Side-chain edits in a nanobody against ferrous iron transport protein A

The target was ferrous iron transport protein A from unclassified Gammaproteobacteria, possibly one domain of the full protein.

Target sequence: MDQALNLNHPETGFHGLISHIGGGKALQKKLMSLGLRKGQEILVLHQRHGGVVVSSNGSRVALGSSIAANVFLRPTPAQDTDTLT

Starting nanobody: QVQLVESGGGLVQAGGSLRLSCAASGIISSIQFIGWYRQAPGKERELVAGIVIEDGGTYYADSVKGRFTISRDNAKNTVYLQMNSLKPEDTAVYYCAAVVYRGSFRTYWGQGTQVTVSS

Modelled complex:
């Protein structure tokens, strides 16, 4: 398990849980207002040269790479749905 | 619930072409991403190509760029993978997967289709 993975690293199609958010309280509050907080699930839609676009609660959020570096992830099992068994 | 059915796999000589199809049915309005993944014997499953449903943006792994093309027919709810200039290292089981959001993200997988490229 790679706990150092931040939002700049996963490829398109990855979904996982936010494990924690670094930076100061102001950044954490800003990200929370966008739906990005510990325990929230996100899907990576695009990795762009200067940032990343994710889906959070079904809404798109675009983050610059410096902010995205403060959003840390752990993967969820991609194959663990009841409909596959 | 989303159901995915792959087709189009088979045996082909190096340099040849195949077209894979992934037909989606069920509650498809919540699909946000469809990807083609492959798994060769002894290797981990890897994303080969994908398409973001809302904006049509595509993704390709470096190993297939310029050779594979993903496309979607919205009227048929079908995603295609055109595979040209096939190489023996493209041999794998190819899976279609859909990432769906309904309160949480879930991935639905097809059963897979074998692609074998002989030298």

The target's site combined strand residues G13, H15, E41, I42, L43, L45, H46, S55 and R60, loop residues E11, T12, N57 and G58, and helical D82. Numbering ran sequentially along each chain, without an antibody scheme, and every edit was in the binder. All structures and outcomes came from computation, and none was measured by experiment.

The first variant changed D to L at position 55 in CDR2, where the aspartate hydrogen-bonded to target H46 and formed a salt bridge with target R60. Its predicted association was strongly disfavored relative to the starting design, which remained the running best. No reliable binding arrangement emerged. Leucine has neither charge nor a hydrogen-bonding side chain, so it probably left both polar partners unsatisfied.

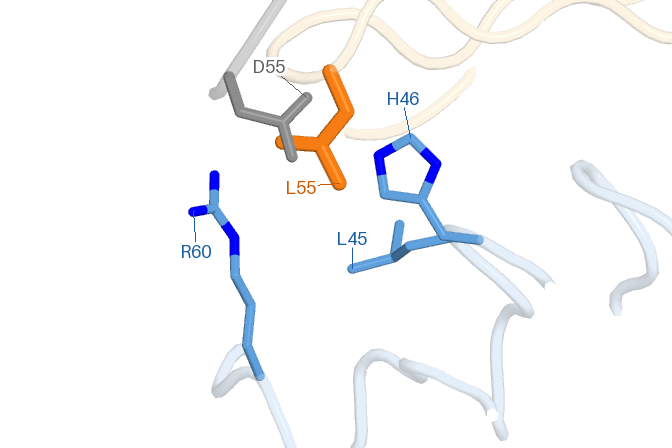
D to L at position 55 with target L45, H46 and R60, showing the old side chain in gray, the new one in orange and target residues in blue. Here and below, any dashes link polar atoms that lie close in one sampled model; the text goes by what most predictions agree on, which may be fewer bonds.

Next came Y to H at position 101 in CDR3. The tyrosine hydrogen-bonded to target N57 and lay against N57 and G58. Predicted affinity after the edit was reduced, and the variant was dropped. Its placement on the target was uncertain, but the more polar imidazole may have been a poorer cover for this loop.

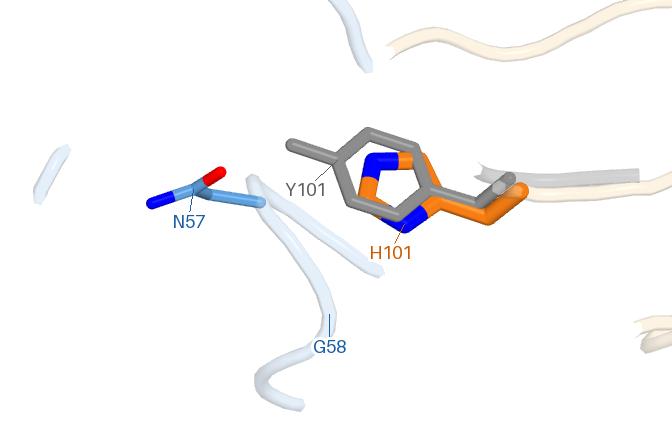
Y to H at position 101, with target N57 and G58.

Three edits went in together: S to G at position 30 and Q to K at position 32, both in CDR1, and Y to F at position 101. S30 had no lasting contact, Q32 hydrogen-bonded to target S55, and Y101 met the target's N57 loop. The combination was expected to leave binding about as it was, and was not kept. G30 stayed uninvolved, K32 rested against target L43, and F101 covered target N57 and G58 without a hydrogen bond. The lost hydrogen bonds seemed dispensable, although opposing effects could have cancelled.

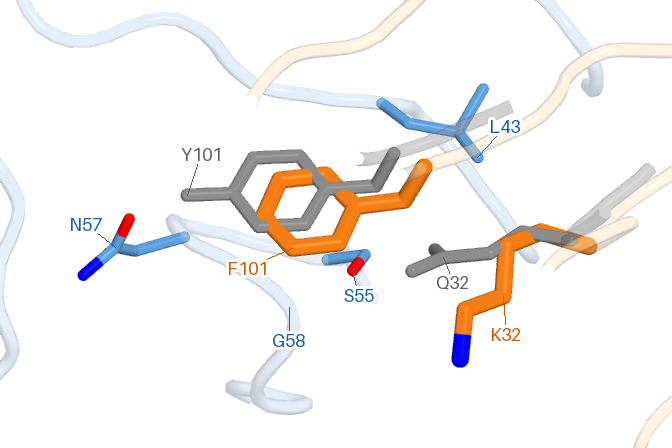
Y to F at position 101 and Q to K at position 32, with target L43, S55, N57 and G58.

Another variant changed F to L at position 105 in CDR3. The phenylalanine nestled against target H15, E41, I42, L43 and S55, and its backbone hydrogen-bonded to E41. With leucine installed, the nanobody was predicted to be a far inferior binder, so F105 stayed. The complex could not be modelled with confidence. Leucine is also hydrophobic, which suggested that this patch needed the breadth and flatness of a ring.

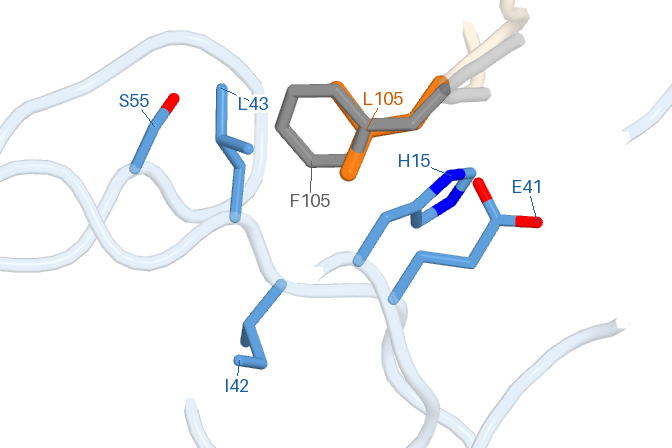
F to L at position 105, with target H15, E41, I42, L43 and S55.

F to S at position 33 in CDR1 was paired with S to Q at position 104 in CDR3. F33 lay over target T12 and G13, while S104 only grazed target E41. When these were introduced into the running best, modelled binding was greatly weakened, and both were discarded. No dependable pose was found. Glycine leaves a surface open for a ring to lie on, so losing F33 was a plausible cause, though the edits were not separated.

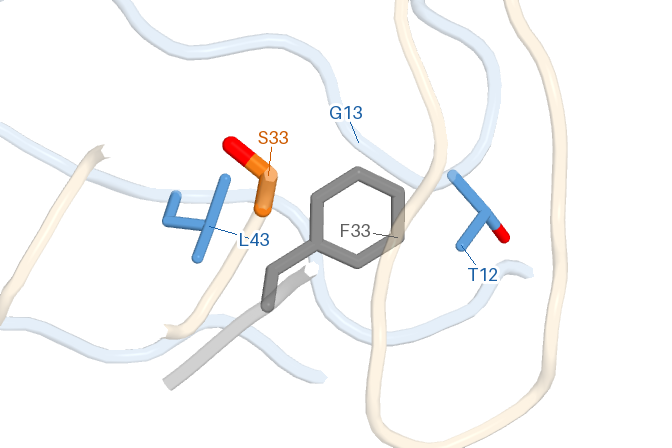
F to S at position 33, with target T12, G13 and L43.

S to R at position 104 was then combined with Y to F at position 108, also in CDR3. The serine brushed target E41, and the tyrosine had no persistent partner. The pair rendered the binder stickier in the prediction and became the running best. R104 still only skimmed E41, F108 stayed off the target, and binder Y59 lost its packing against target T12. These contacts did not explain the gain, although a positive charge near E41 may have helped.

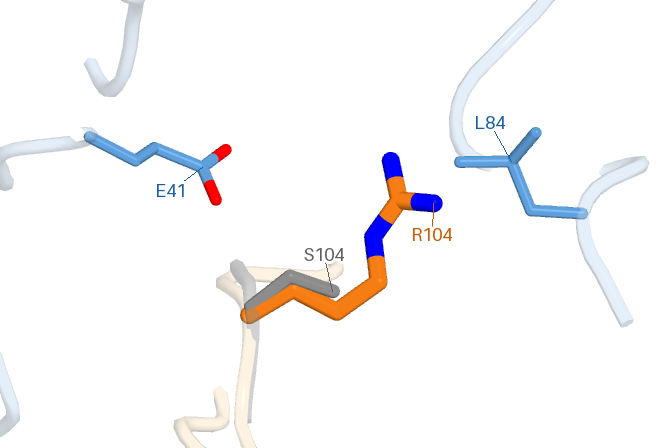
S to R at position 104, with target E41 and L84.

On that background came D to Y at position 55, replacing the aspartate that engaged target H46 and R60. The computed association was heavily disfavored relative to the running best, and D55 was retained. The variant had no trustworthy docked position. Tyrosine can hydrogen-bond but is bulky and neutral, so this result and the leucine one both pointed to a need for a compact acid.

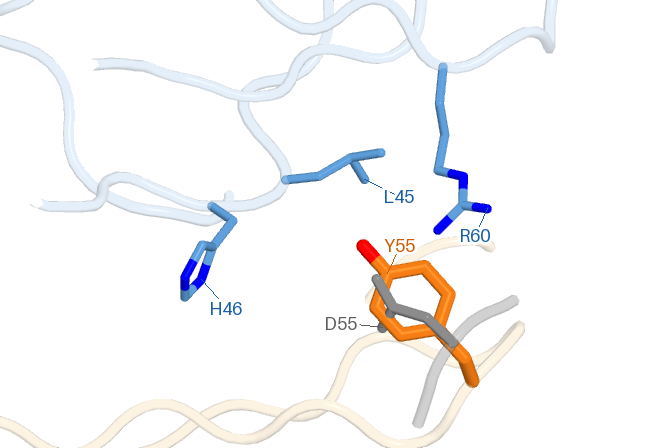
D to Y at position 55, with target L45, H46 and R60.

R to L at position 104 replaced the arginine at the edge of target E41. Predicted affinity fell, and the arginine was kept. L104 leaned on target L84, and binder Y59 regained target T12, yet the added packing did not compensate. This single edit showed a preference for arginine over leucine, plausibly through attraction to the glutamate.

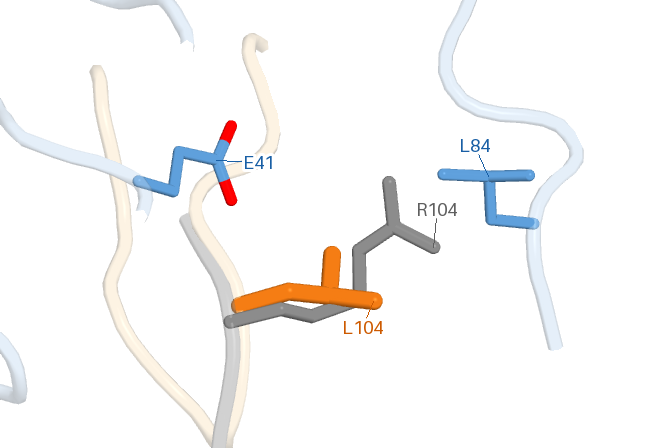
R to L at position 104, with target E41 and L84.

Q to N at position 32 shortened the side chain that hydrogen-bonded to target S55. The edit was expected to weaken binding severely and was not adopted. The model gave no credible placement. Since lysine had been tolerated without that hydrogen bond, the likelier problem was reach, or the way a shorter residue shaped CDR1.

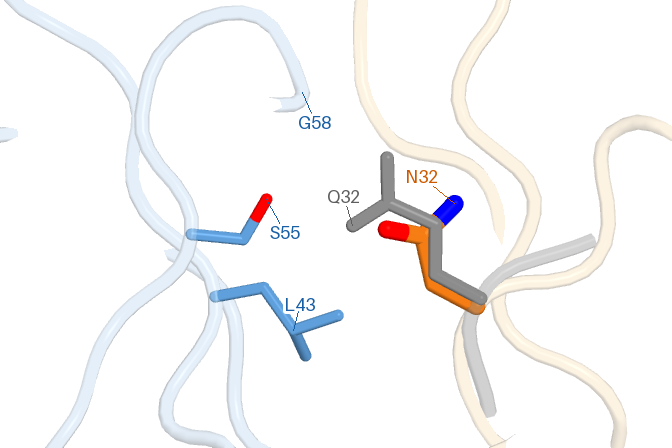
Q to N at position 32, with target L43, S55 and G58.

F to S at position 33 was next paired with R to Y at position 106 in CDR3. F33 covered target T12 and G13, and R106 lightly touched target H15, D82 and T85. With both installed, the nanobody was modelled as a much poorer binder and was set aside. Its binding mode was unresolved. The recurrence cast more suspicion on S33, but removing a positive charge near D82 could also have hurt.

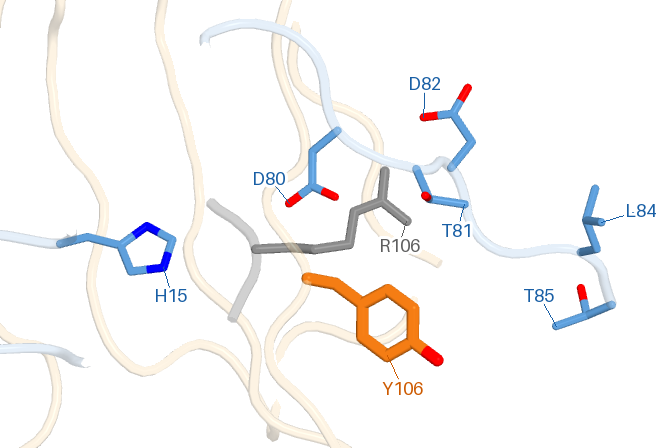
R to Y at position 106, with target H15, D80, T81, D82, L84 and T85.

G to Y at position 57 in CDR2 came with F to R at position 105. The glycine sat at the fringe of target H46, and the phenylalanine occupied the patch around target H15 and L43. When the pair entered the running best, predicted binding dropped sharply, so neither was carried forward. No convincing complex resulted. A flexible, charged arginine probably replaced the ring poorly, and tyrosine may also have crowded or strained CDR2.

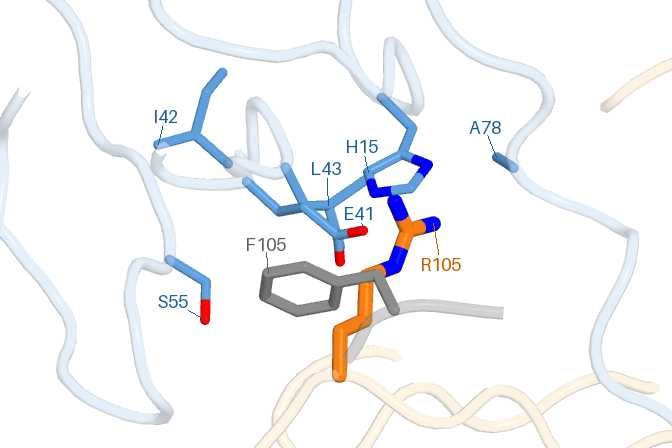
F to R at position 105, with target H15, E41, I42, L43, S55 and A78.

Q to R at position 32 was tried with T to S at position 107 in CDR3. Q32 hydrogen-bonded to target S55, and T107 to target H15. Together they left the modelled binder about as sticky as before, and the running best stood. R32 made only glancing contact with target L43, while S107 preserved the bond to H15. A long side chain at 32 and a small hydroxyl at 107 appeared sufficient.

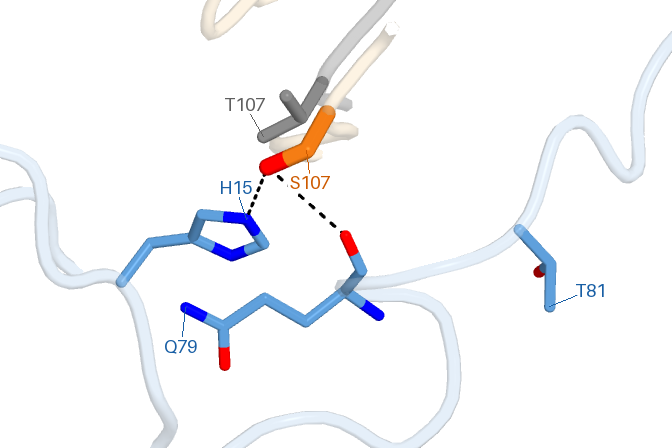
T to S at position 107, with target H15, Q79 and T81.

F to Y at position 33 was combined with E to P at position 54 in CDR2. F33 rested on target T12 and G13. E54, salt-bridged to target R60 at the start, now simply lay against it. The predicted association was strongly disfavored relative to the running best, and the pair was rejected. The binder could not be placed reliably. Proline may have distorted the loop bearing D55, or the added hydroxyl at 33 may have fitted badly.

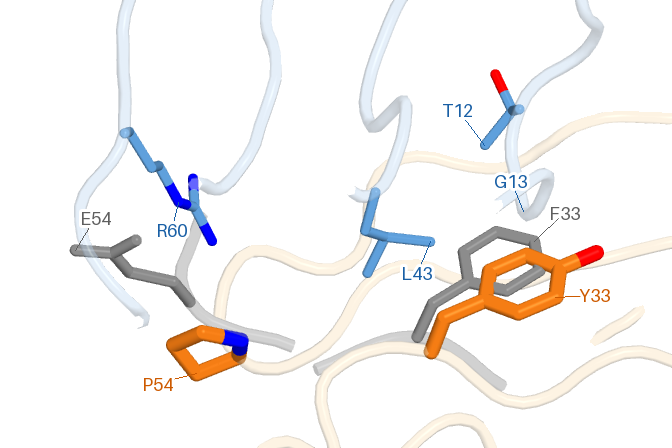
F to Y at position 33 and E to P at position 54, with target T12, G13, L43 and R60.

Y to L at position 101 replaced the tyrosine that both touched and hydrogen-bonded to target N57. Computed affinity improved, and this variant became the running best. L101 kept the packing against N57 without the hydrogen bond. Elsewhere, binder R106 gained packing and a salt bridge with target D80, and binder Q32 lost its bond to target S55. A compact nonpolar side chain may have let CDR3 settle more favorably than the rings did.

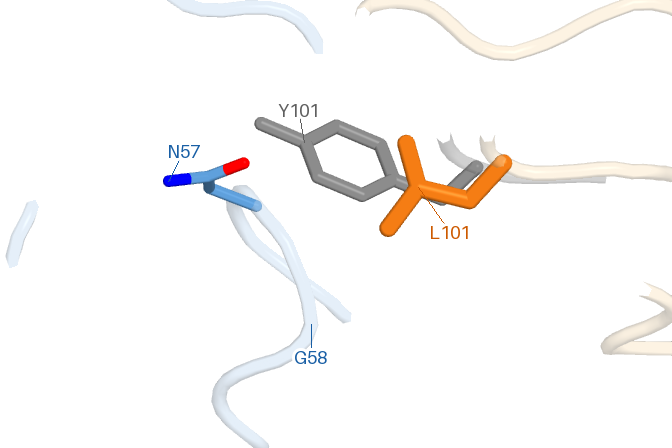
Y to L at position 101, with target N57 and G58.

The next variant carried I to T at position 28 and I to V at position 34, both in CDR1, and F to Y at position 108, restoring the original residue. None of the old side chains held a stable target contact. The set was expected to improve binding and was adopted as the running best. The new residues also stayed clear of the target, and binder R106 lost its salt bridge to target D80. The contacts offered no explanation; an indirect effect on loop shape was possible, and no single edit could be credited.

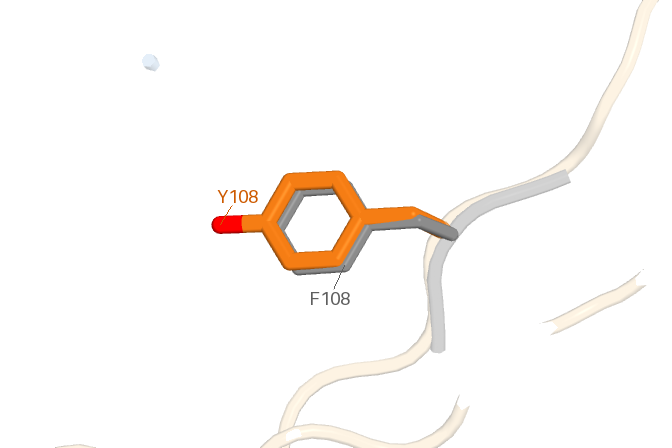
F to Y at position 108, with no target residue close enough to be drawn.

L to F at position 101 then went in with R to S at position 104. L101 sat against target N57, and R104 by now formed a salt bridge with target E41. With these installed, the nanobody was predicted to be a far inferior binder, and both were dropped. F101 covered target N57 and G58, and binder Q32 regained its bond to target S55, but S104 only grazed E41. The lost charge pair was a likely cause, perhaps compounded by a ring's return at 101.

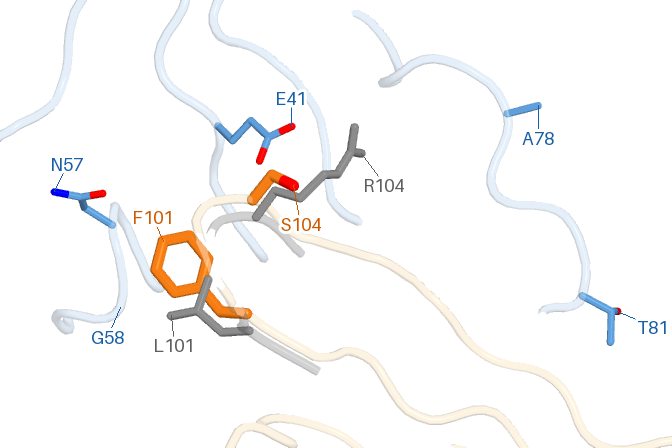
L to F at position 101 and R to S at position 104, with target E41, N57, G58, A78 and T81.

V to I at position 34 was tested alongside L to F at position 101 and R to S at position 104. V34 was away from the target, L101 met target N57, and R104 paired with target E41. When all three were introduced, modelled binding was greatly weakened, and the running best held. I34 made no lasting contact, F101 and S104 behaved as before, and binder Q32 and Y59 recovered target S55 and T12, respectively. Restoring isoleucine did not rescue the pair, which again implicated the CDR3 edits.

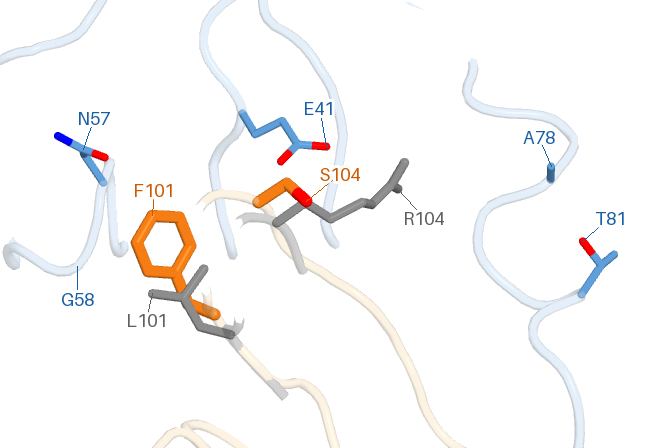
L to F at position 101 and R to S at position 104, with target E41, N57, G58, A78 and T81.

The overall best carried I to T at position 28, I to V at position 34, Y to L at position 101 and S to R at position 104. It was predicted to bind far better than the starting design, with moderate confidence in the modelled interface.

Final sequence: QVQLVESGGGLVQAGGSLRLSCAASGITSSIQFVGWYRQAPGKERELVAGIVIEDGGTYYADSVKGRFTISRDNAKNTVYLQMNSLKPEDTAVYYCAAVVLRGRFRTYWGQGTQVTVSS

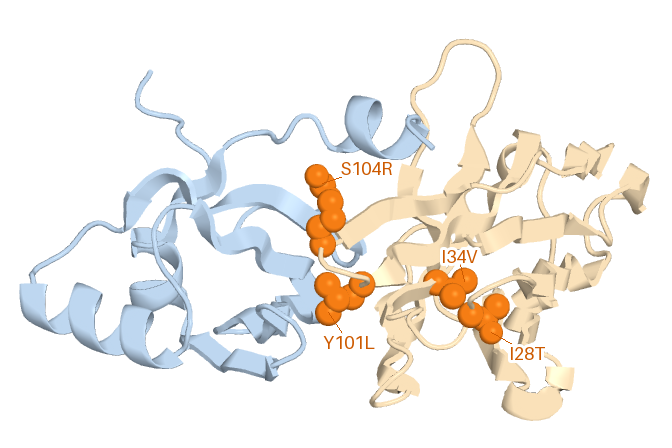
The whole final complex, with the target in pale blue, the binder in pale orange and side chains differing from the start as orange spheres.

For this target, the predictions favored a binder with an aromatic ring at 105 over the target's H15 and L43 patch and a compact acid at 55 facing target H46 and R60. They also favored leucine at 101 against target N57, arginine at 104 near target E41, a long side chain at 32 beside target L43, and a small hydroxyl at 107 for target H15. Phenylalanine at 33, over target T12 and G13, looked worth keeping, though it was never edited alone. Binder L47, V52 and V99 supplied nonpolar packing but went untested. The changes the predictions argued against most clearly were replacing D55 with a neutral residue, losing the ring at 105, shortening position 32, placing histidine at 101, and giving up the positive charge at 104.